The target is a DUF4935 domain-containing protein from Alphaproteobacteria, and the binder is a 65-residue minibinder.

Target sequence: MPKLTKDEIKERIADASIFAIAIDTAVVDGLPGQLDNAILKTLVQFHARGIRILFSEIVAEEIKRHVALAAKESQHALNRAMRQQRARWKISIPNEIREALALEGDANELATAQFESFIRAVHGELVPATEMAELPSEVLRRYFAETPPFGRSGKRKHEFPDAFALLTLEALARDEDKLLLCVSPDKGWQDFSADSACIVCVDHLEDVLSYFNEVHQAIAEEIVAAWRAGAGEEFIGEISRAFEYRLDDLDFHPTGNADVDFESEPIEAVLQYVDPQEIGEPTAIAADADTITFIVPVEALISFTAQFNFYVVDGIDHDEVPLGSEEASVEKRVRFDLTITADRPLEGEPVFHEVEVASQPFEVDFGYVEAFPRDNPEHEKY
Starting binder sequence: DDDDDDEEEEELYIEFLKELIEELEDDDDEEALEIVKEALKEIEEGFADPKSIMVKVLKKIIFSD

Predicted structure:
């Protein structure tokens, strides 16, 4: 595919044209900590989406070799640093610490174990790269013709691994009759993909993850926009139900001012109104093939009721002398964050997981509270 | 057309192996040079399947670096 724009790639993600993501060795090598980098663990999300994570066997062997080399180089640097500490500063590292820091076993075996653990963790698949009967002829035709992934440089033999990997990945994509998304900053991979009818190449894994997240974000925004416009007319009813559950359990602290000392206790918080136009912008946090989960901020008008128990402190005995009590109510606009799971497309009612206040502890200011209001018939008797 | 395709493929293999021999003669890797010279001889003499021989040679290129 000629190099697609960000938006064109996102369209292919949104319409499910992409069946797999294939990762080049250069992606792993470009990450701090290689296979230990947390960004690679996020590849597990694609399994639930039905998107395969592919590694050519050639890429797998290169990754293992590079991880083993990095481990050997790290061990050599550590040994050099310890020798310098002894030589310059006369500081000897105890044997127990030296052995605890030493690489346990053969670097190649450790790299293999790490790679196998990684592949299992992300549900990765190895793609055989040397088993096709026609492959040697096609690779050599490209080698002599100087067509991608072979360049015009003098040492084209360094590009044989890429040629074998890419041709087998392309054959797999043709058999699926769908698009393969390759991740590589390598010009050979990019040029090969540009000439292929079934491969799209993106330079960086971060961009691929960003594109998928942006597609998920756009879907969440469409769902919320439909709710603001009144589609799924029962959506506000579901929000009200979720608020009722949370408000029953809401621990708020009434505050205020009065002419006498008081203690306050919360009584209840009751949802008065949610304006559909006050539903904020969603943030997508997870998706699978059938559903999307997102957080949406919602401002709601809440009626808070609290009891205020008034007293004075006796100047002689320091006892609290009760003076009576009064209930007070105040309406406040409060922001909540709702965690919602919705179907794709929206066919059923959304499932509300959590309704949380933006901050804790939650204080509600009742302002001035009159200890003996005249419009209370009980108080007028006194 | 099968016979023509096989001859074209075999010529391609022979051309590559000769190029590789020239490059390896400039290097100190006598073991690799011997392996490639033997592969060329086997293809030219018809001892074994040319594709099988080429797969072995290309695997060494791929997995040696």
């Amino acid at each position: 595919m000629p190099k697609l724009t960000k938006d064109e790639i996102k369209e292919r993600i949104a319409d499910a044209s992409i069946f797999a993501i294939a990762i080049d060795t250069a992606v792993v090598d470009g990450l701090p900590g290689q296979l230990d980098n947390a960004i690679l663990k996020t590849l597990v999300q694609f399994h639930a989406r039905g998107i395969r994570i592919l590694f050519s066997e050639i890429v797998a062997e290169e990754i293992k070799r590079h991880v083993a080399l990095a481990a050997k180089e790290s061990q050599h640097a550590l040994n050099r640093a310890m020798r310098q500490q002894r030589a310059r500063w006369k500081i000897s590292i105890p044997n127990e610490i030296r052995e605890a820091l030493a690489l346990e076993g053969d670097a190649n075996e450790l790299a293999t174990a790490q790679f196998e653990s990684f592949i299992r963790a992300v549900h990765g698949e190895l793609v055989p790269a040397t088993e096709m009967a026609e492959l040697p002829s096609e690779v050599l035709r490209r080698y002599f013709a100087e067509t991608p992934p072979f360049g015009r440089s003098g040492k084209r033999k360094h590009e044989f691994p890429d040629a074998f990997a890419l041709l087998t990945l392309e054959a797999l994509a043709r058999d699926e009759d769908k698009l393969l998304l390759c991740v590589s900053p390598d010009k050979g991979w990019q040029d090969f993909s540009a000439d292929s009818a079934c491969i799209v190449c993106v330079d960086h894994l971060e961009d691929v993850l960003s594109y998928f997240n942006e597609v998920h974000q756009a879907i969440a925004e469409e769902i919320v926009a439909a709710w603001r416009a009144g589609a799924g007319e029962e959506f506000i009813g579901e929000i009200s139900r979720a608020f009722e559950y949370r408000l029953d359990d809401l621990d708020f602290h009434p505050t205020g001012n009065a002419d006498v000392d008081f203690e306050s206790e919360p009584i209840e918080a009751v949802l008065q109104y949610v304006d559909p136009q006050e539903i904020g912008e969603p943030t997508a946090i997870a998706a699978d093939a059938d559903t999307i989960t997102f957080i949406v901020p919602v401002e709601a008008l809440i009626s808070f009721t609290a009891q205020f128990n008034f007293y004075v402190v006796d100047g002689i005995d320091h006892d609290e002398v009760p003076l009576g009590s009064e209930e007070a109510s105040v309406e406040k606009r409060v922001r909540f964050d709702l965690t919602i799971t919705a179907d794709r497309p929206l066919e059923g009612e959304p499932v509300f997981h959590e309704v949380e206040v933006a901050s804790q502890p939650f204080e509600v200011d009742f302002g001035y509270v009159e200890a003996f209001p005249r419009d209370n018939p009980e108080h007028e008797k006194y | 057309d099968d016979d023509d395709d096989d001859e074209e493929e075999e010529e391609l293999y022979i051309e590559f192996l000769k190029e590789l021999i020239e490059e390896l003669e400039d290097d100190d890797d006598e073991e690799a040079l011997e392996i490639v010279k033997e592969a060329l001889k086997e293809i030219e003499e018809g001892f074994a399947d040319p594709k099988s021989i080429m797969v072995k040679v290309l695997k060494k290129i791929i997995f040696s670096d």

Every structure and effect described here is computed, not measured: each effect comes from comparing a structure prediction model's scores for the modelled interfaces.

## V55M/K60F

Q: Binder residues 55 and 60 both sit on helix 3. V55 only grazes the target's P136, and K60 has no steady target contact. What happens with M55 and F60?

A: This variant is predicted to strengthen binding by a wide margin, and both mutations carry forward. M55 now packs against the target's T130, L135, P136 and F164, while F60 still lacks a steady contact. A longer, flexible nonpolar side chain probably suits this greasy patch, though the two mutations were not tested apart.

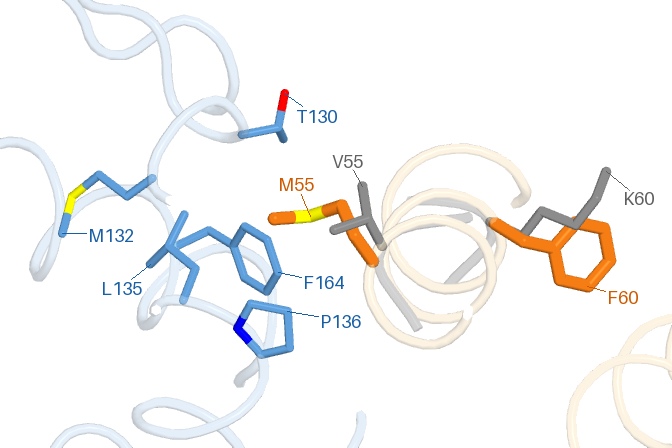
V55M and K60F in the binder (old side chains gray, new ones orange), with target residues T130, M132, L135, P136 and F164 in blue. These views use one predicted model apiece and draw its polar contacts as dashes; the text goes by what most predictions agree on, which may be fewer bonds.

## L20F/L58W

Q: L20, on helix 1, packs on the target's K157. L58, on helix 3, lies against P136, F160 and F164. Can both positions take a larger aromatic ring?

A: Predicted binding is much weaker, so the current lead stays. Both rings gain contacts, F20 with F160 and W58 with L140. Elsewhere, though, binder residues E9, L12 and Y13 lose packing on S137, R141 and P136. The bulk of tryptophan may disturb the neighboring helix, but this variant alone cannot separate the two mutations.

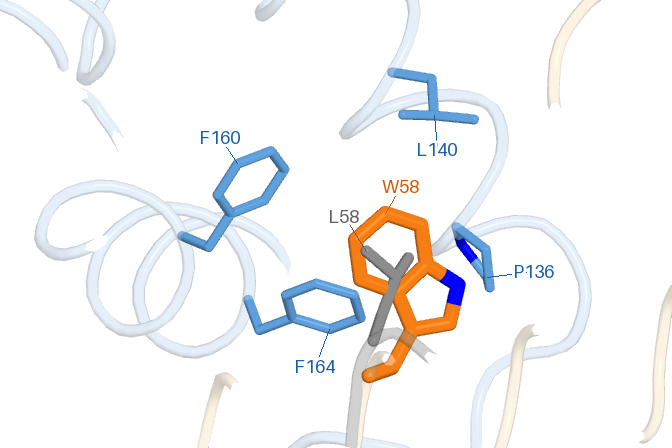
L58W in the binder, with target residues P136, L140, F160 and F164.

## K51R/I62L

Q: On helix 3, K51 lightly touches the target's A133, P136 and S137, and I62 packs on F160, P161 and F164. What do two conservative swaps, R51 and L62, do?

A: Almost nothing: the prediction puts this variant level with the current lead, which is kept. R51 still makes only light contacts, and L62 holds its old partners while adding I58. Hydrogen bonds from E9 and Y13 to S137 disappear. Similar size and chemistry at both positions likely explain the small effect.

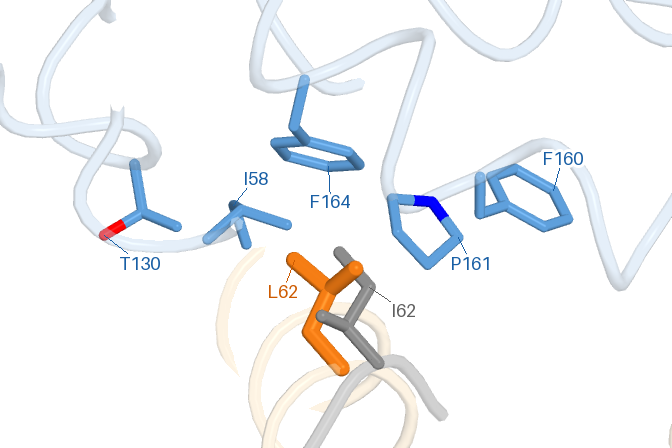
I62L in the binder, with target residues I58, T130, F160, P161 and F164.

## E19Q/L58W

Q: E19, on helix 1, hydrogen-bonds to the target's Y143 and forms a salt bridge with K157. What if it becomes neutral Q19 while L58 becomes W58?

A: The variant falls far behind in the prediction and is dropped. Q19 keeps Y143 but, having no charge, loses the salt bridge. W58 again reaches L140, and E9, L12 and Y13 again lose packing. Either mutation could contribute to the drop.

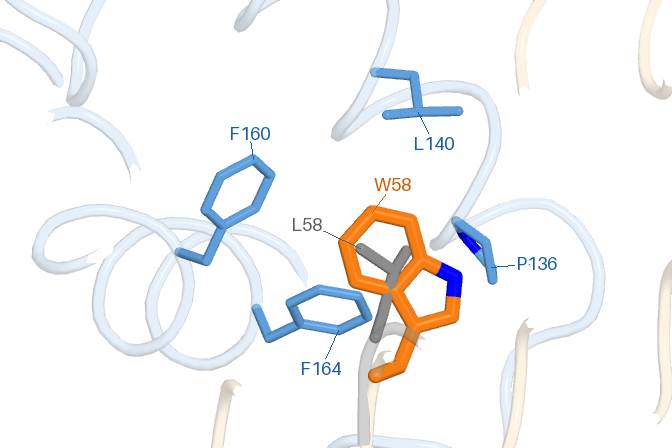
L58W in the binder, alongside E19Q, with target residues P136, L140, F160 and F164.

## E9I/E19H

Q: Two acids on helix 1 change here. E9 hydrogen-bonds to the target's S137, and E19 contacts Y143 and K157. How do I9 and H19 compare?

A: They are predicted to weaken binding a great deal, and the current lead stands. I9 still packs on S137 but cannot hydrogen-bond through its side chain. H19 keeps Y143 and loses the salt bridge with K157. Losing polar and charged partnerships is a plausible cause, with the blame unassigned between the two.

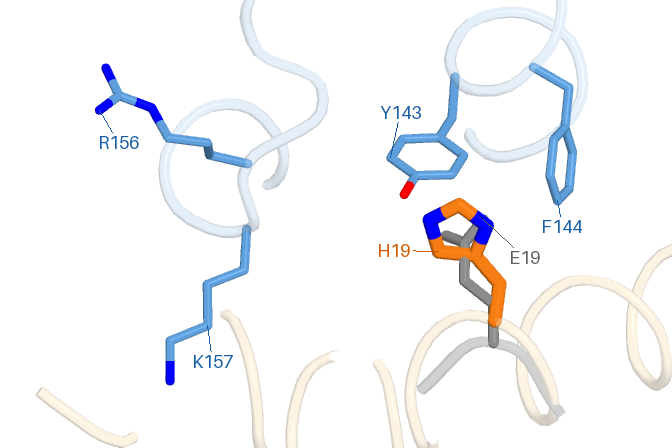
E19H in the binder, with target residues Y143, F144, R156 and K157.

## L12E/F16S/L20A

Q: Three nonpolar residues on helix 1 change together. L12 packs on the target's L140, R141 and F144; F16 on L140, Y143, F144, K157 and F160; L20 on K157. What do E12, S16 and A20 do?

A: Predicted binding is far weaker, and the model no longer places the binder with confidence, so the new contacts cannot be read. The lead is unchanged. Swapping large nonpolar side chains for a charged, a small polar and a tiny one probably strips helix 1 of its grip.

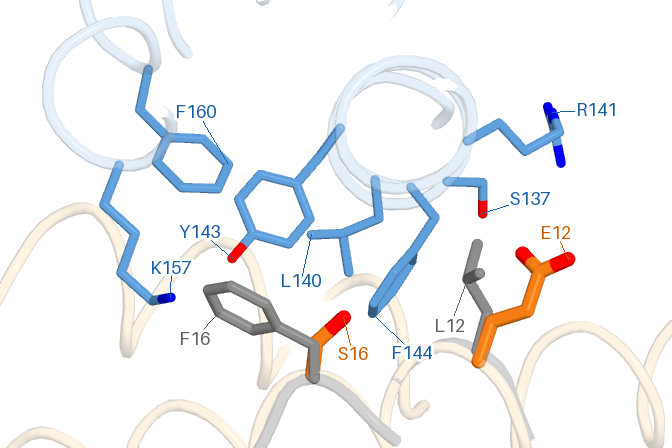
L12E and F16S in the binder, laid onto the earlier design's pose, with target residues S137, L140, R141, Y143, F144, K157 and F160.

## E19L/K51A/I62T

Q: What if E19 turns nonpolar as L19, K51 shrinks to A51, and I62 becomes the smaller, more polar T62?

A: This one lands well behind in the prediction, and none of it is kept. L19 trades Y143 and K157 for packing on F144. A51 makes only light contacts, as K51 did. T62 holds on to P161 but loses F160 and F164. The lost nonpolar surface at 62 is a likely contributor, though not an isolated one.

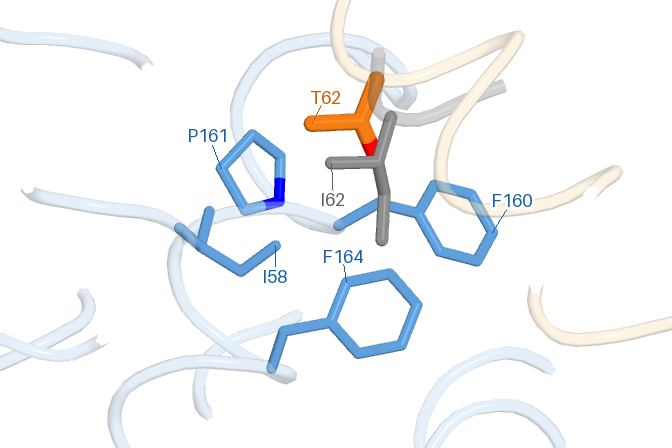
I62T in the binder, with target residues I58, F160, P161 and F164.

## E15R/L20F/K51R

Q: E15, on helix 1, packs on the target's F144. What happens when it reverses charge to R15, alongside F20 and R51?

A: The variant comes out ahead in the prediction, and all three mutations join the current lead. R15 still packs on F144, F20 still packs on K157, and R51 now packs properly on A133. Meanwhile E19 loses its contacts with Y143. The contact changes are mixed and don't clearly explain the gain or show which mutation supplies it.

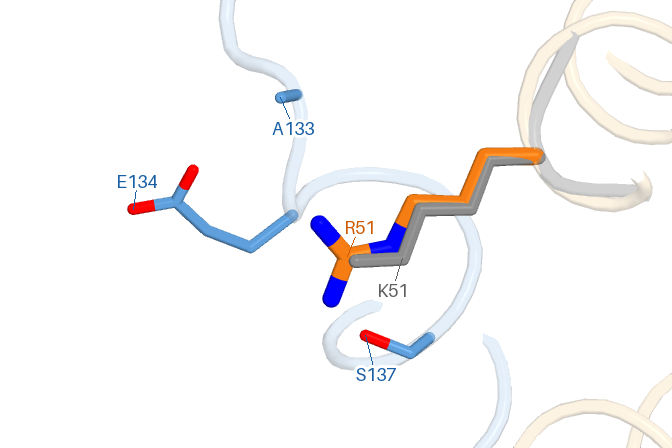
K51R in the binder, with target residues A133, E134 and S137.

## E11Q/E19Q/L58W

Q: E11, on helix 1, has no steady target contact, and E19 now packs only on the target's F144. Do Q11 and Q19 help when W58 is present?

A: Predicted binding is weaker, and the lead holds. Q19 regains packing on Y143, and W58 adds L140 once more. Yet E9 loses S137, L12 loses R141 and Y13 loses P136. That pattern has accompanied W58 each time, so its bulk is a reasonable suspect.

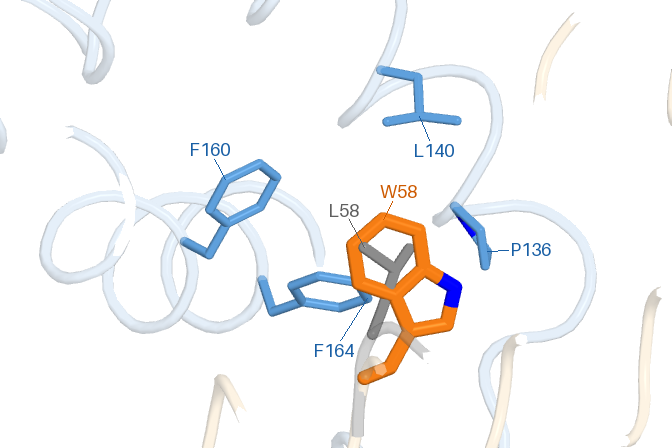
L58W in the binder, with target residues P136, L140, F160 and F164.

## E19Q/L58W, with R15, F20 and R51 in place

Q: What happens if E11 is left alone and only Q19 and W58 are introduced?

A: The result is still predicted to weaken binding, so the mutations are set aside. The binder's pose shifts. W58 packs on the target's L140, F160 and F164 but no longer on P136, and E9, L12 and Y13 lose contacts again. Restoring E11 does not rescue the pair, which again fits a ring too bulky for this spot.

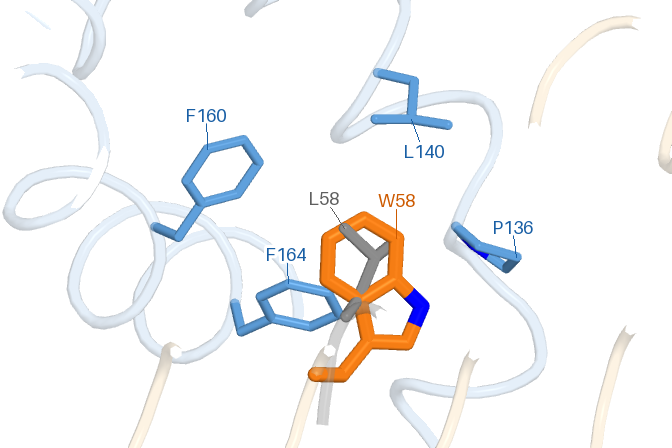
L58W in the binder, paired with E19Q, with target residues P136, L140, F160 and F164.

## L12M/V36N

Q: L12 packs on the target's S137, L140, R141 and F144, while V36, on helix 2, has no steady target contact. What do M12 and N36 change?

A: There is no clear change in predicted binding, and the lead stays as it is. M12 keeps all four of L12's partners, and N36 remains without a steady contact. Methionine and leucine are both sizeable and nonpolar, which probably makes them near-interchangeable here.

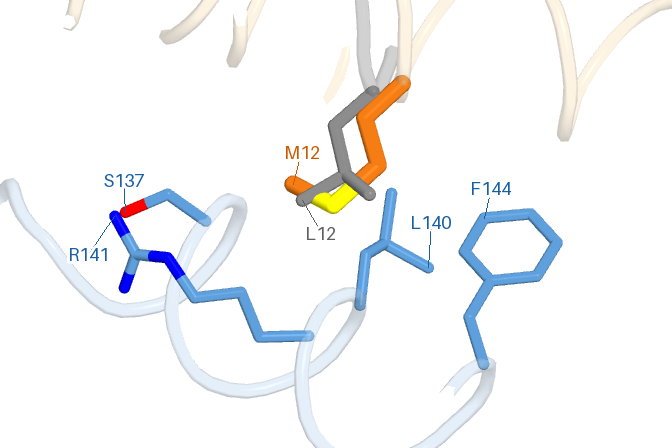
L12M in the binder, with target residues S137, L140, R141 and F144.

## E10K/Y13F/L58F

Q: E10 has no steady target contact, and Y13 packs on the target's P136, S137 and L140 while hydrogen-bonding to the backbone of S137. How do K10, F13 and a smaller ring, F58, fare?

A: Predicted binding is about the same, so the lead is not replaced. F13 keeps its packing but, without a hydroxyl, loses the hydrogen bond. F58 keeps P136, F160 and F164 and gains L140. Phenylalanine may fit at 58 better than tryptophan, although offsetting effects among the three mutations are possible.

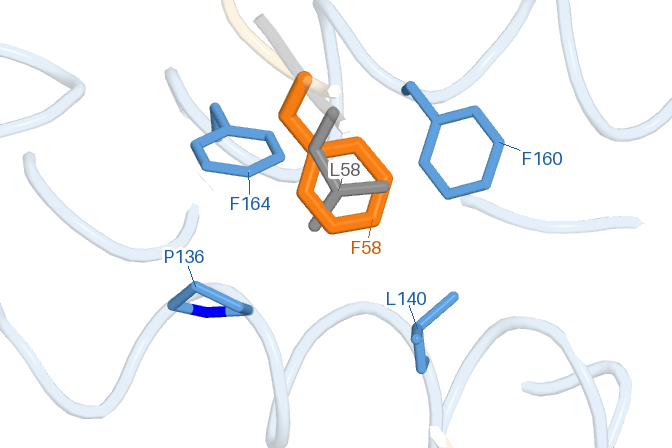
L58F in the binder, with target residues P136, L140, F160 and F164.

## M55A/I62L

Q: M55 packs on the target's T130, L135, P136 and F164. What if it shrinks to A55 while I62 becomes L62?

A: The variant drops far behind in the prediction and is not adopted. A55 only grazes P136, whereas L62 keeps its partners and adds I58. Because I62L made little difference alongside K51R, the lost nonpolar reach at 55 is the likelier cause.

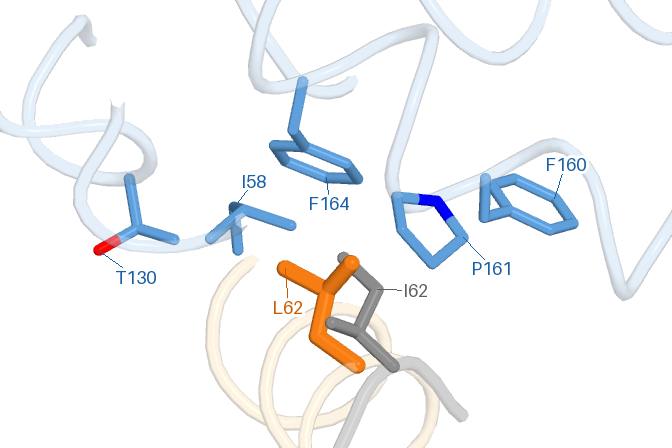
I62L in the binder, with target residues I58, T130, F160, P161 and F164.

## Y13F/R15M

Q: Y13 becomes F13 again, this time as R15 becomes the uncharged M15. What follows?

A: Predicted binding is much weaker, and the lead survives. M15 still packs on the target's F144, but F13 keeps only L140, and E9 and L12 lose packing. Since Y13F sat in an earlier variant that held level, losing R15's positive charge may matter, though the contacts do not show how.

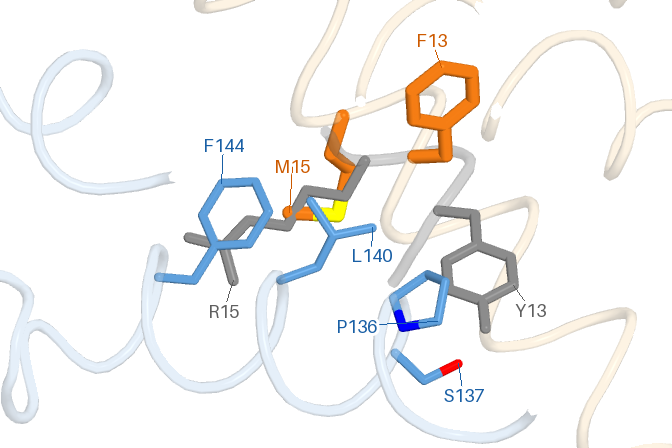
Y13F and R15M in the binder, with target residues P136, S137, L140 and F144.

## R51K/M55V

Q: Two positions on helix 3 return to their starting residues, K51 and V55. Does the lead need R51 and M55?

A: Predicted binding is weaker without them, so both stay. K51 packs on the target's A133 and even hydrogen-bonds to its backbone, but V55 only skims T130 and P136. The shorter side chain at 55 is the more likely cause, given the contacts it gives up.

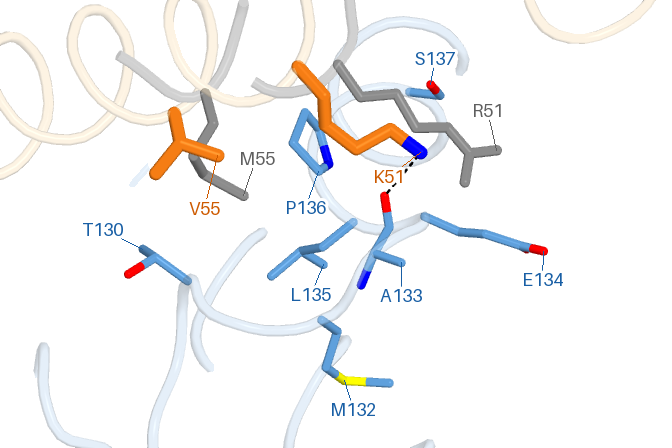
R51K and M55V in the binder, with target residues T130, M132, A133, E134, L135, P136 and S137.

## The final design

The best design overall is the current lead, carrying E15R, L20F, K51R, V55M and K60F. It is predicted to bind much more strongly than the start, though whether it binds in reality is unknown.

Final binder sequence: DDDDDDEEEEELYIRFLKEFIEELEDDDDEEALEIVKEALKEIEEGFADPRSIMMKVLKFIIFSD

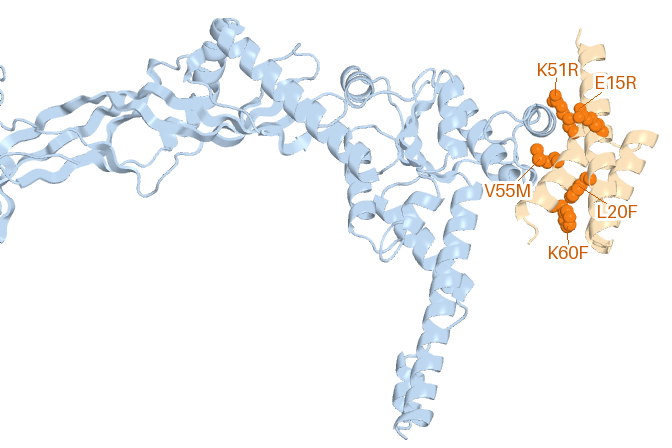
The whole final complex, with the target in pale blue, the binder in pale orange, and side chains that differ from the start as orange spheres.

## What this target wants from a binder

The predictions favor a nonpolar core on two binder helices, facing the target's P136, L140, F144, F160 and F164. On helix 1, L12 and F16 supply much of it. Methionine seems tolerated at 12, while polar replacements at 12 and 16, tested together with L20A, went badly.

On helix 3, position 55 favors a long nonpolar side chain: methionine did well, and variants with valine or alanine fell behind. Position 58 favors leucine, perhaps phenylalanine. Tryptophan lost ground in every variant that carried it, always with other mutations. Position 62 seems to accept isoleucine or leucine, with threonine a doubtful choice.

Charge matters around this core. E9 and E23 can pair with the target's R141 and K157, so acids are sensible there. Replacing E19 never helped, but never happened alone. Arginine looks favorable at 15 and acceptable at 51, though neither was isolated. The advice, then, is to fill the nonpolar patch without overfilling it, and to avoid small or polar side chains at its center.